Q: The target is a globin domain-containing protein from Actinoallomurus: MDAQRLKDNFAQVADHGMEVADYFYADLFQGNPGYRSLFPASMARQQKVLLEALAQIVAWVDNTEELVPYLQQLGRRHQGFGITAEHYAEVGGSLIATLRYFSGDSWSPELEKDWAAAYGVVSEVMLTAGSEG

The starting binder is this nanobody: QVQLVESGGGLVQAGGSLRLSCAASGATSSLVLVTWFRQAPGKEREFVAAVNLRSGTTTYLPSVKGRFTISRDNAKNTVYLQMSSLKPEDTAVYYCGGDSLRGGIFRPEPEYWGQGTQVTVSS

Computed backbone of the complex, before any changes:
């Protein structure tokens, strides 16, 4: 996994601003209509919080001393809200679809493999922390 | 807006028990998750236990599982942390945190915090 490649790609994608979060949630809810009940009627705060979380994770993707405790906090919170392994899998799919959409011509099989690997590690840390309680 | 107030802390001998309370007021019908944290001197705040106010699902830090029990009294808008078999390493300021769906699930920390209650376990 190439940390700098992920950071560069995310910086490019993030330049699109809140459209990124709009696309992500549209994709997620289209594929998973029942997930809408996990979120409030107004999505503005959810979109902001999503982008902040993604930015933080990417910033620490090569800094496990900071990243792991952060992910463990998120995982325990997610389990408290009732988030399951299936939810993490569907979120990962929509996240990668979103990154691909906004990357355009800069998207490659190598970049997709790196994002999939990064998400796999991130989701496993969160799932493990939640299931420990 | 929700306000959280902890109570029930104090000094207790090792092996003893305490029950902490987290009383919620304000827009309490919006709360979905209540979480207990603790912070020992010189350490970062750590998760202890959580309860989902709608499903009743509970989650525990592994080192307290079997010794601590989180519970709720919806009529009193209060969440309890029953602590048993207390050890000196349980000494900390204990905080309750609260969350609604409005705060978002991608946040690492609770939307609302109490002021904390000191628990001191002597040997």
């Amino acid at each position: 996994m190439d940390a700098q490649r992920l950071k560069d790609n995310f910086a490019q994608v993030a330049d699109h601003g809140m459209e990124v979060a709009d696309y992500f949630y549209a994709d997620l809810f289209q594929g998973n209509p029942g997930y809408r009940s996990l979120f409030p009627a107004s999505m503005a705060r959810q979109q902001k919080v999503l982008l902040e979380a993604l930015a933080q994770i990417v910033a620490w993707v090569d800094n496990t001393e900071e990243l792991v405790p952060y992910l463990q906090q998120l995982g325990r919170r997610h389990q408290g809200f009732g988030i399951t392994a299936e939810h993490y899998a569907e979120v990962g799919g929509s996240l990668i679809a979103t990154l691909r959409y906004f990357s355009g011509d800069s998207w490659s099989p190598e970049l997709e493999k790196d994002w999939a690997a990064a998400y796999g590690v991130v989701s496993e840390v969160m799932l493990t922390a939640g299931s420990e309680g | 807006q929700v306000q959280l107030v902890e109570s029930g802390g104090g000094l207790v001998q090792a092996g003893g028990s305490l029950r902490l309370s987290c009383a919620a007021s304000g827009a309490t019908s919006s709360l979905v998750l209540v979480t207990w944290f603790r912070q020992a001197p010189g350490k970062e705040r750590e998760f202890v236990a959580a309860v989902n106010l709608r499903s009743g699902t509970t989650t525990y830090l592994p080192s307290v599982k079997g010794r601590f029990t989180i519970s709720r009294d919806n009529a009193k808008n209060t969440v309890y942390l029953q602590m048993s078999s207390l050890k000196p390493e349980d000494t900390a300021v204990y905080y309750c945190g609260g969350d609604s769906l409005r705060g978002g699930i991608f946040r690492p920390e609770p939307e609302y915090w109490g002021q904390g209650t000191q628990v001191t376990v002597s040997s």

A: Every structure and effect on binding here is a computed prediction, not a measurement.

Q: The first trial changes the binder's threonine 58 to glutamine and glycine 103 to arginine, numbering sequentially along each chain. Thr58 grazes the target's Gly133, and Gly103 grazes its Arg45, Gln46 and Val49. What does this do to binding?

A: It is predicted to impair binding, and no reliable pose emerges. A bulky positive side chain may suit the space beside the target's Arg45 poorly, though either substitution could be responsible.

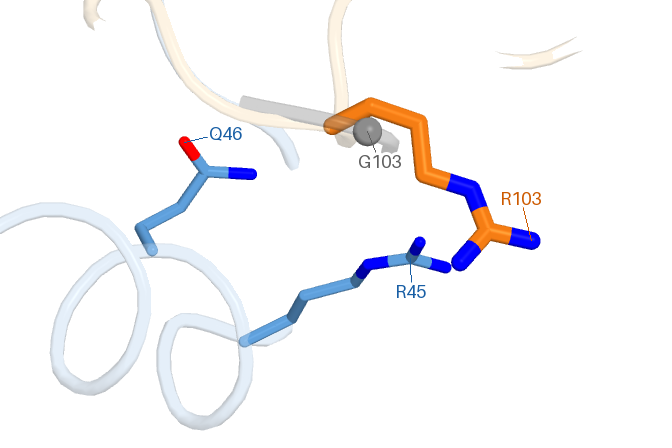
Glycine 103 to arginine, overlaid on the earlier pose near the target's Arg45 and Gln46, with the old side chain gray, the new one orange and target residues blue. Here and below, any dashes link polar atoms that lie close in one sampled model; the description keeps to bonds found in a majority of the models.

Q: Next come aspartate 99 to leucine and isoleucine 105 to threonine, both in CDR3. Asp99 forms a salt bridge with the target's Arg77 and touches Phe81; Ile105 rests against its Phe39, Phe81 and Ile83. Affinity-enhancing, reducing or neutral?

A: Strongly affinity-reducing in the prediction, with no dependable placement. Leucine cannot form the salt bridge, and threonine brings a hydroxyl into a greasy patch. Both may contribute.

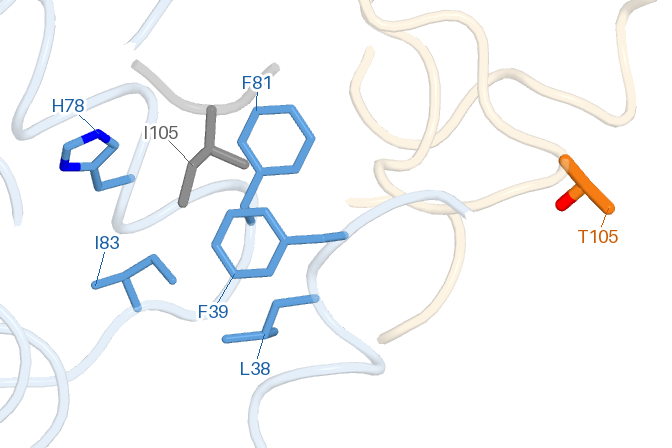
Isoleucine 105 to threonine, overlaid on the earlier pose by the target's Phe39, Phe81 and Ile83.

Q: The binder's Leu33 lies against the target's Gly80 and Phe81, and its Leu101 against Leu38 and Phe81. What happens with leucine 33 to asparagine and leucine 101 to asparagine?

A: Predicted binding deteriorates, and the pose becomes uncertain. Two polar amides probably cover the target's Phe81 ring less well than two leucines.

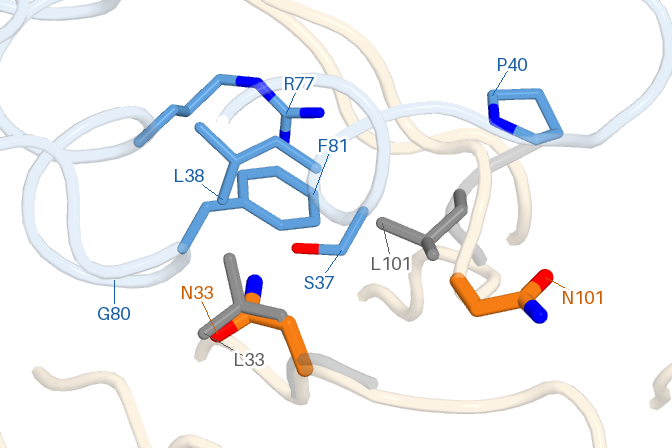
Leucines 33 and 101 to asparagine, overlaid on the earlier pose near the target's Leu38, Gly80 and Phe81.

Q: Now take isoleucine 105 to leucine, at the target's Phe81 patch, with phenylalanine 106 to histidine. Phe106 contacts the target's Val49, Leu50 and His78. Is that bad news?

A: Yes, predicted binding suffers badly, and no trustworthy pose remains. Leucine branches differently from isoleucine and histidine is more polar than phenylalanine, but their effects cannot be separated.

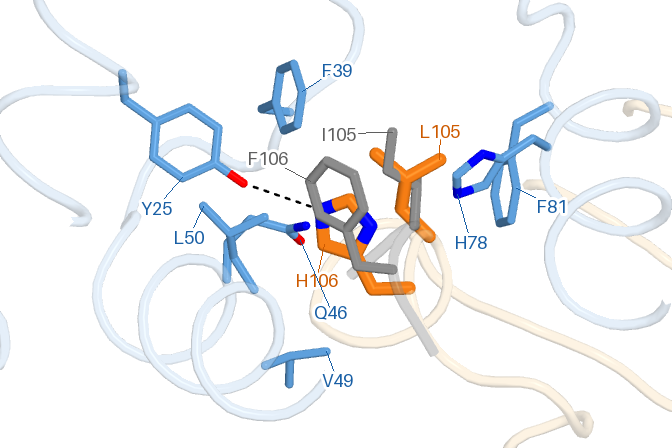
Isoleucine 105 to leucine and phenylalanine 106 to histidine, with the target's Phe39, Val49, Leu50, His78 and Phe81.

Q: Does isoleucine 105 to tyrosine, at that same patch, improve or worsen binding when paired with proline 110 to aspartate? Pro110 only brushes the target's Arg77.

A: The pair is predicted to worsen it greatly, leaving the pose unresolved. Tyrosine may be too large for the patch, and losing proline may loosen the loop.

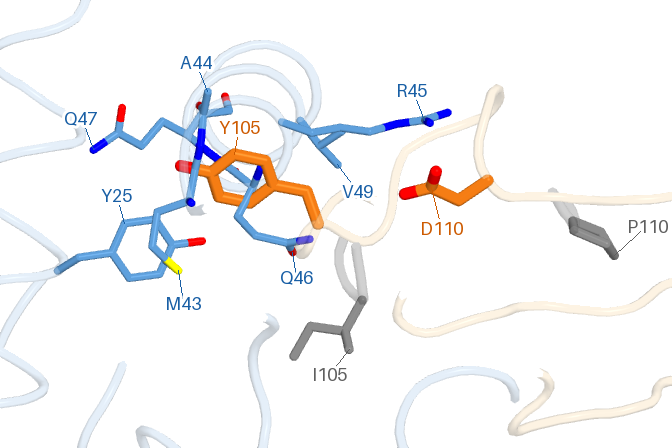
Isoleucine 105 to tyrosine, overlaid on the earlier pose near the target's Tyr25, Arg45, Gln46 and Val49.

Q: The binder's Phe106 sits against the target's Val49, Leu50 and His78, and its Pro108 against Tyr70. True or false: phenylalanine 106 to aspartate with proline 108 to leucine strengthens binding.

A: True, predicted binding improves, and this becomes the best design so far. Asp106 hydrogen-bonds to the target's Gln46 and His78 while still touching Val49 and Leu50. Leu108 reaches Gln73 and Leu74 as well as Tyr70. Together these gains seem to outweigh two losses: the binder's Tyr60 backbone bond to Gly133 and its Arg107 contact with Val49.

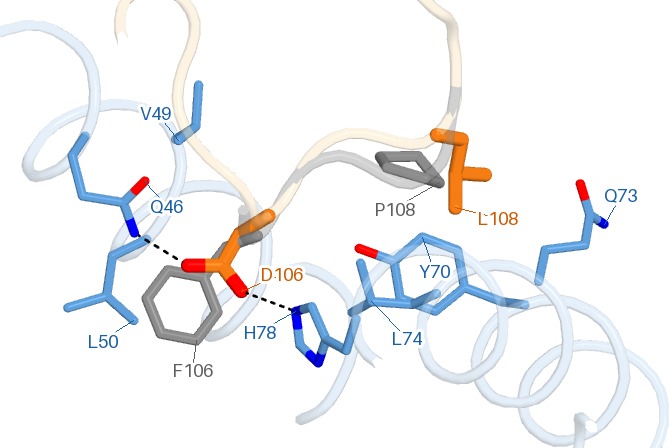
Phenylalanine 106 to aspartate and proline 108 to leucine, with the target's Gln46, His78, Tyr70, Gln73 and Leu74.

Q: On that new design, what does arginine 107 to serine do? Arg107 makes a backbone hydrogen bond to the target's Arg77, with their positive charges close together.

A: It enhances predicted binding and is carried forward. Ser107 keeps the backbone bond and touches the target's Val49. Relief of charge repulsion is the likely reason, and this time the gain belongs to one substitution.

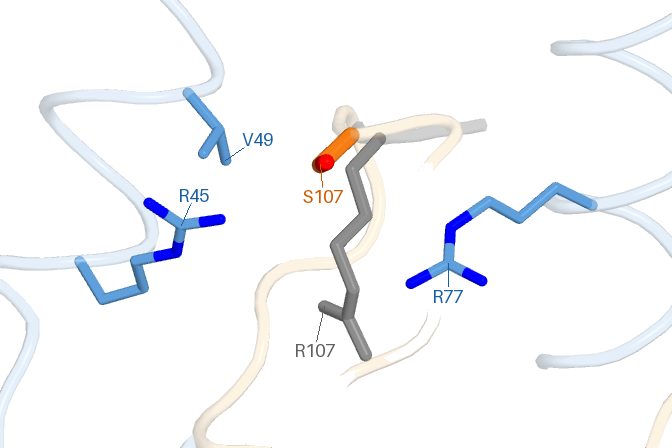
Arginine 107 to serine, with the target's Arg45, Val49 and Arg77.

Q: How would you categorise serine 30 to aspartate with serine 100 to threonine? Ser30, in CDR1, has no consistent target contact, and Ser100 just skims the target's Phe81.

A: Affinity-enhancing, by prediction, so both join the best design so far. Asp30 still has no lasting contact, Thr100 still skims Phe81, and the binder's Leu101 loses its contact with Leu38. The contacts do not explain the gain.

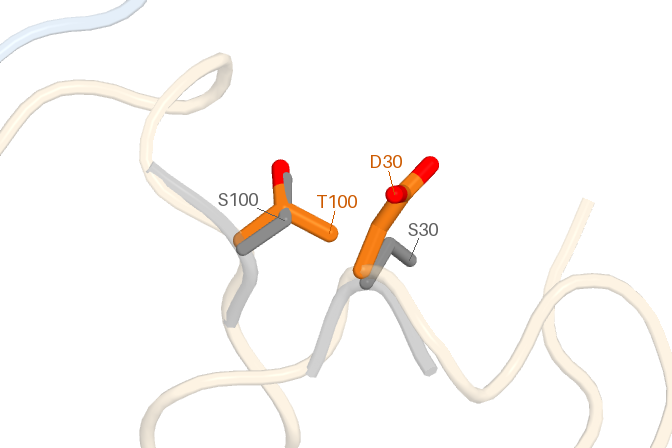
Serine 30 to aspartate and serine 100 to threonine, with no target residue close enough to draw.

Q: What happens with leucine 108 to phenylalanine and proline 110 to lysine? Leu108 lies along the target's Tyr70, Gln73 and Leu74, while Pro110 grazes Arg77.

A: Predicted binding deteriorates sharply. Phe108 keeps the same partners, but Lys110 puts a positive charge near the target's Arg77. The binder gains backbone bonds to Arg77, yet its Thr59 leaves Gln79 and Gly133. Repulsion, extra bulk or the lost proline could each be involved.

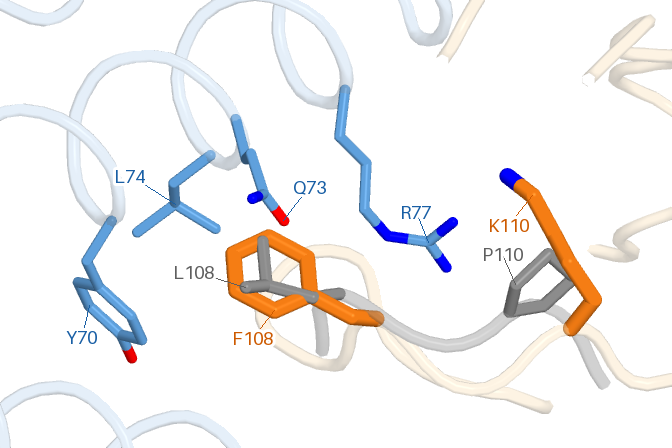
Leucine 108 to phenylalanine and proline 110 to lysine, with the target's Tyr70, Gln73, Leu74 and Arg77.

Q: Is leucine 33 to tryptophan with glycine 103 to lysine bad news? Leu33 covers the target's Gly80 and Phe81, and the Gly103 backbone now hydrogen-bonds to its Arg45.

A: Yes, predicted binding suffers heavily, with no credible pose. Tryptophan may crowd its site, while lysine, like arginine earlier, brings bulk and positive charge toward the target's Arg45.

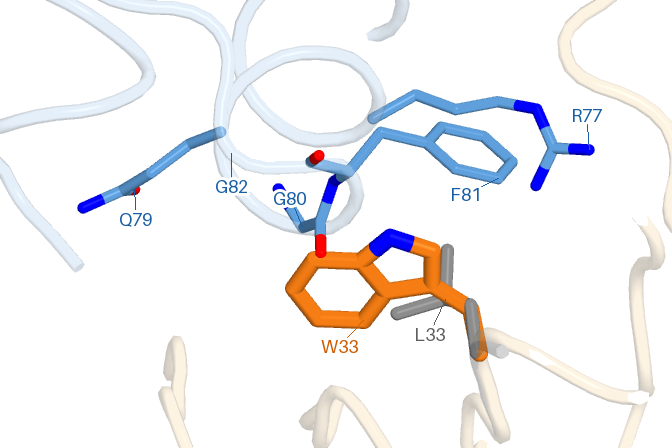
Leucine 33 to tryptophan, overlaid on the earlier pose by the target's Arg77, Gly80 and Phe81.

Q: Does leucine 33 to isoleucine alone, at that same Gly80 and Phe81 site, improve or worsen binding?

A: It worsens predicted binding greatly. Ile33 touches the same two residues and CDR3 gains backbone bonds to the target's Arg77, but the binder's Asp99 loses contact with Phe81. The contacts hardly account for so large a drop. Leucine's exact shape may matter, which also fits the asparagine and tryptophan trials.

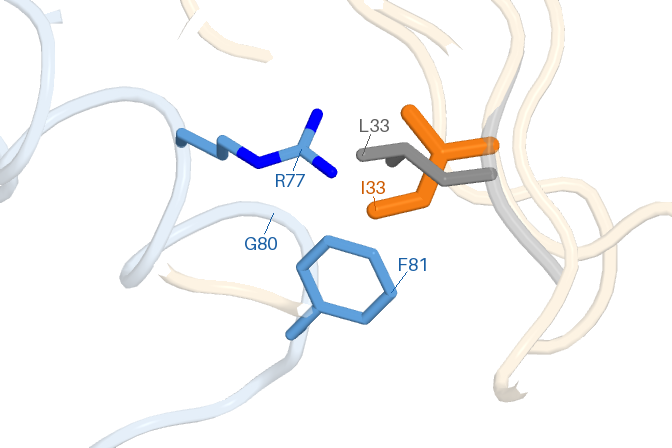
Leucine 33 to isoleucine, with the target's Arg77, Gly80 and Phe81.

Q: The binder's Val32 now only brushes the target's Phe81, while Ser107 touches Val49 and bonds through its backbone to Arg77. True or false: valine 32 to tyrosine with serine 107 to glutamine strengthens binding.

A: False; predicted binding is essentially unchanged, so neither is kept. Tyr32 sits more fully against Phe81, Gln107 keeps both contacts, and the binder's Gly104 adds a backbone bond to Arg77. Position 107 seems to tolerate uncharged polar side chains of different sizes.

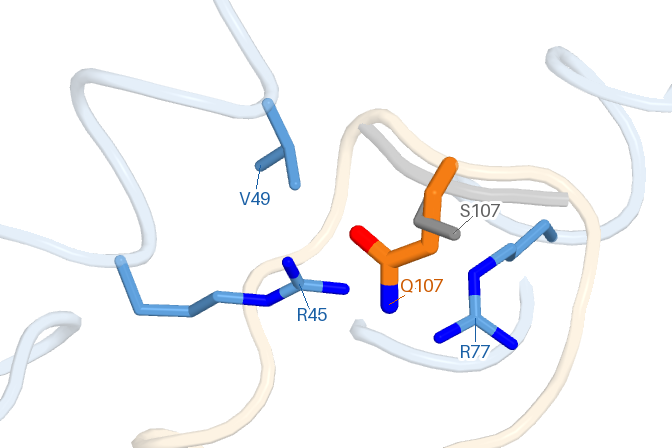
Serine 107 to glutamine, with the target's Arg45, Val49 and Arg77.

Q: What do aspartate 99 to threonine and aspartate 106 to tyrosine do? Asp99 pairs with the target's Arg77, and Asp106 hydrogen-bonds to its Gln46 and His78.

A: They severely impair predicted binding, and no convincing pose is found. The salt bridge cannot survive, and tyrosine is unlikely to reproduce the short hydrogen-bonding reach of Asp106. Either loss could matter.

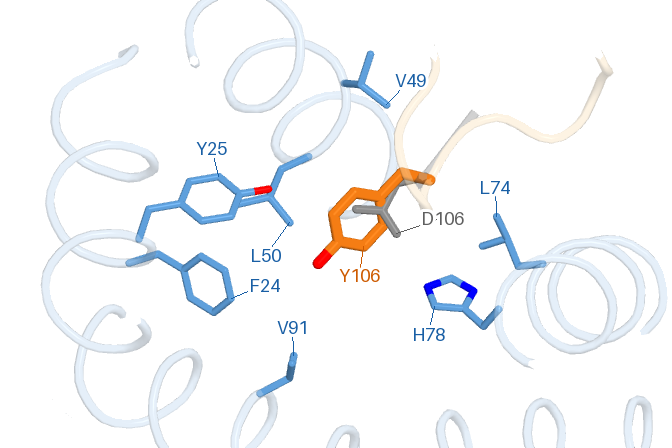
Aspartate 106 to tyrosine, with the target's Tyr25, Val49, Leu50 and His78.

Q: How would you categorise arginine 102 to leucine with proline 110 to aspartate? Arg102 lightly touches the target's Pro40 and Arg45, and Pro110 its Arg77.

A: Strongly affinity-reducing in the prediction, with no settled pose. Such faint contacts explain little. Pro110 has been replaced in three poor trials, with either charge, so it may help shape the loop, though it is never changed alone.

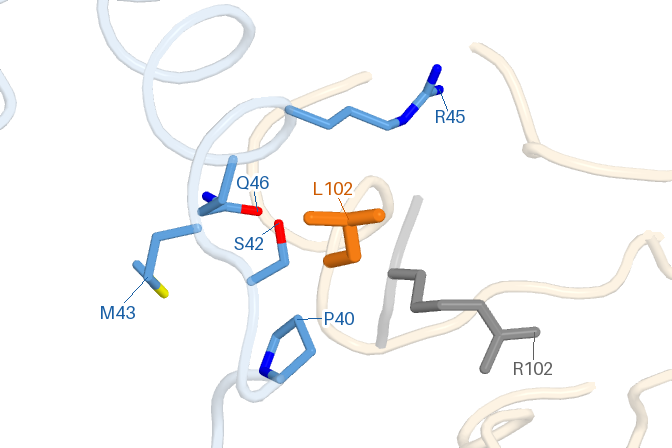
Arginine 102 to leucine, with the target's Pro40, Arg45 and Gln46.

Q: What happens with aspartate 99 to tryptophan and leucine 108 to methionine? Asp99 holds the salt bridge to the target's Arg77, and Leu108 meets its Tyr70, Gln73 and Leu74.

A: Predicted binding falls steeply. Trp99 leans on Arg77 without pairing charges, while Met108 keeps leucine's partners. The binder's Leu101 regains Leu38, but Thr59 loses Gln79 and Ser107 loses Val49. The missing salt bridge is the likeliest cause, consistent with the leucine and threonine trials at 99.

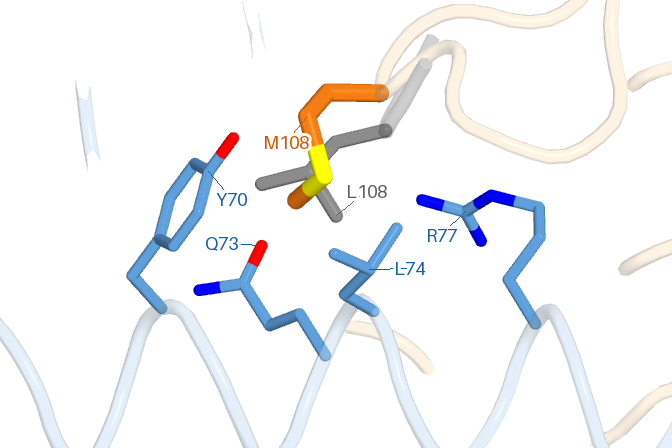
Leucine 108 to methionine, with the target's Tyr70, Gln73, Leu74 and Arg77.

Q: Is threonine 59 to valine with isoleucine 105 to valine bad news? Thr59, in CDR2, touches the target's Gln79 and Gly133; Ile105 contacts its Phe39, Phe81 and Ile83, with backbone bonds to Gln46 and His78.

A: No, the prediction is about neutral, and the best design so far stands. Val59 touches the target's Arg76, Gln79 and Gly130, and the binder's Lys65 reaches Ser131. Val105 trades Phe39 for His78 and keeps both bonds. Valine shares isoleucine's greasy, beta-branched character, which may explain the tolerance.

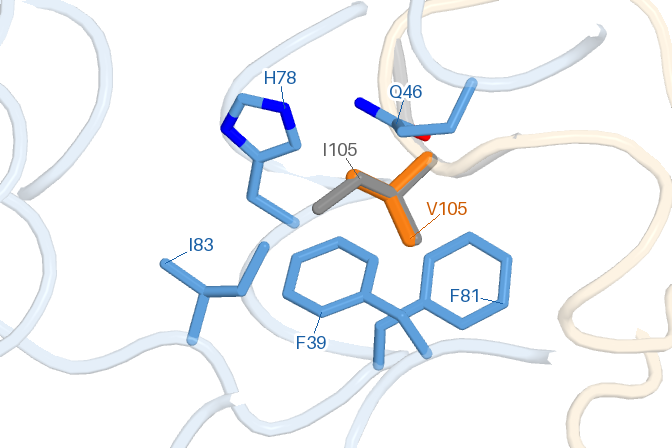
Isoleucine 105 to valine, with the target's Phe39, Gln46, His78, Phe81 and Ile83.

Q: Does aspartate 106 to glutamate with leucine 108 to isoleucine improve or worsen binding? Asp106 bonds to the target's Gln46 and His78, and Leu108 rests on its Tyr70, Gln73 and Leu74.

A: The pair worsens predicted binding greatly. Glu106 keeps the Gln46 bond and reaches Ala53, but loses the His78 bond. Ile108 keeps leucine's partners, while the binder's Leu101 regains Leu38 and Thr59 loses Gln79. Glutamate may be too long to bridge both hydrogen-bond partners, though isoleucine could share the blame.

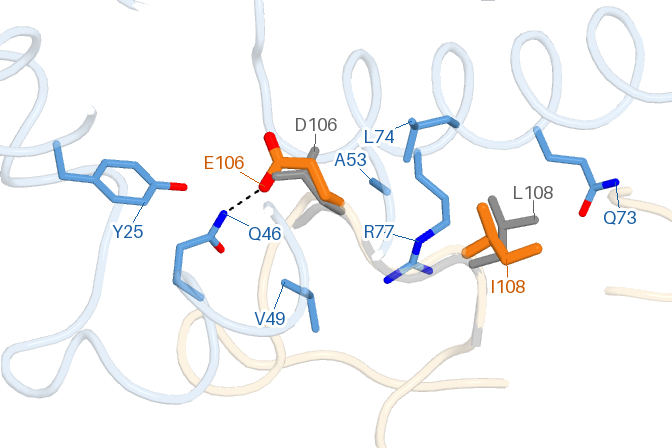
Aspartate 106 to glutamate and leucine 108 to isoleucine, with the target's Gln46, Val49, Ala53, Gln73 and Leu74.

Q: Which design is best overall?

A: The one carrying serine 30 to aspartate, serine 100 to threonine, phenylalanine 106 to aspartate, arginine 107 to serine and proline 108 to leucine. It is predicted to bind far better than the start, with a confidently modelled interface.

Its sequence is: QVQLVESGGGLVQAGGSLRLSCAASGATSDLVLVTWFRQAPGKEREFVAAVNLRSGTTTYLPSVKGRFTISRDNAKNTVYLQMSSLKPEDTAVYYCGGDTLRGGIDSLEPEYWGQGTQVTVSS

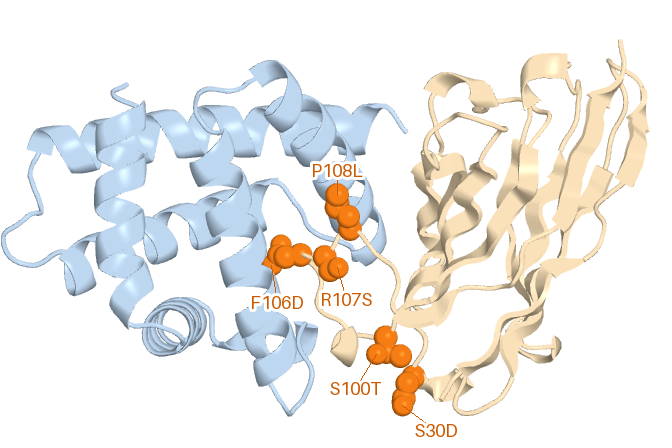
The final complex, with the target pale blue, the binder pale orange and side chains that differ from the start as orange spheres.

Q: What does this target want from a binder?

A: The predictions favor hydrophobic cover for the target's Phe81: leucine at binder positions 33 and 101, and isoleucine or perhaps valine at 105. They favor aspartate at 99 to pair with the target's Arg77, aspartate at 106 to bridge Gln46 and His78, and leucine at 108 against Tyr70, Gln73 and Leu74. Position 107 does best uncharged and polar, and Gly103 and Pro110 look worth keeping. The binder's Phe47, Asn52 and Thr59 add contacts with the target's Arg76, Gly80 and Gln79.

The predictions disfavor added positive charge near the target's Arg45 and Arg77, large rings at binder positions 33 and 105, and loss of either interface aspartate. Even similar side chains can fare poorly. Only arginine 107 to serine and leucine 33 to isoleucine are tested alone, so the other preferences are less certain.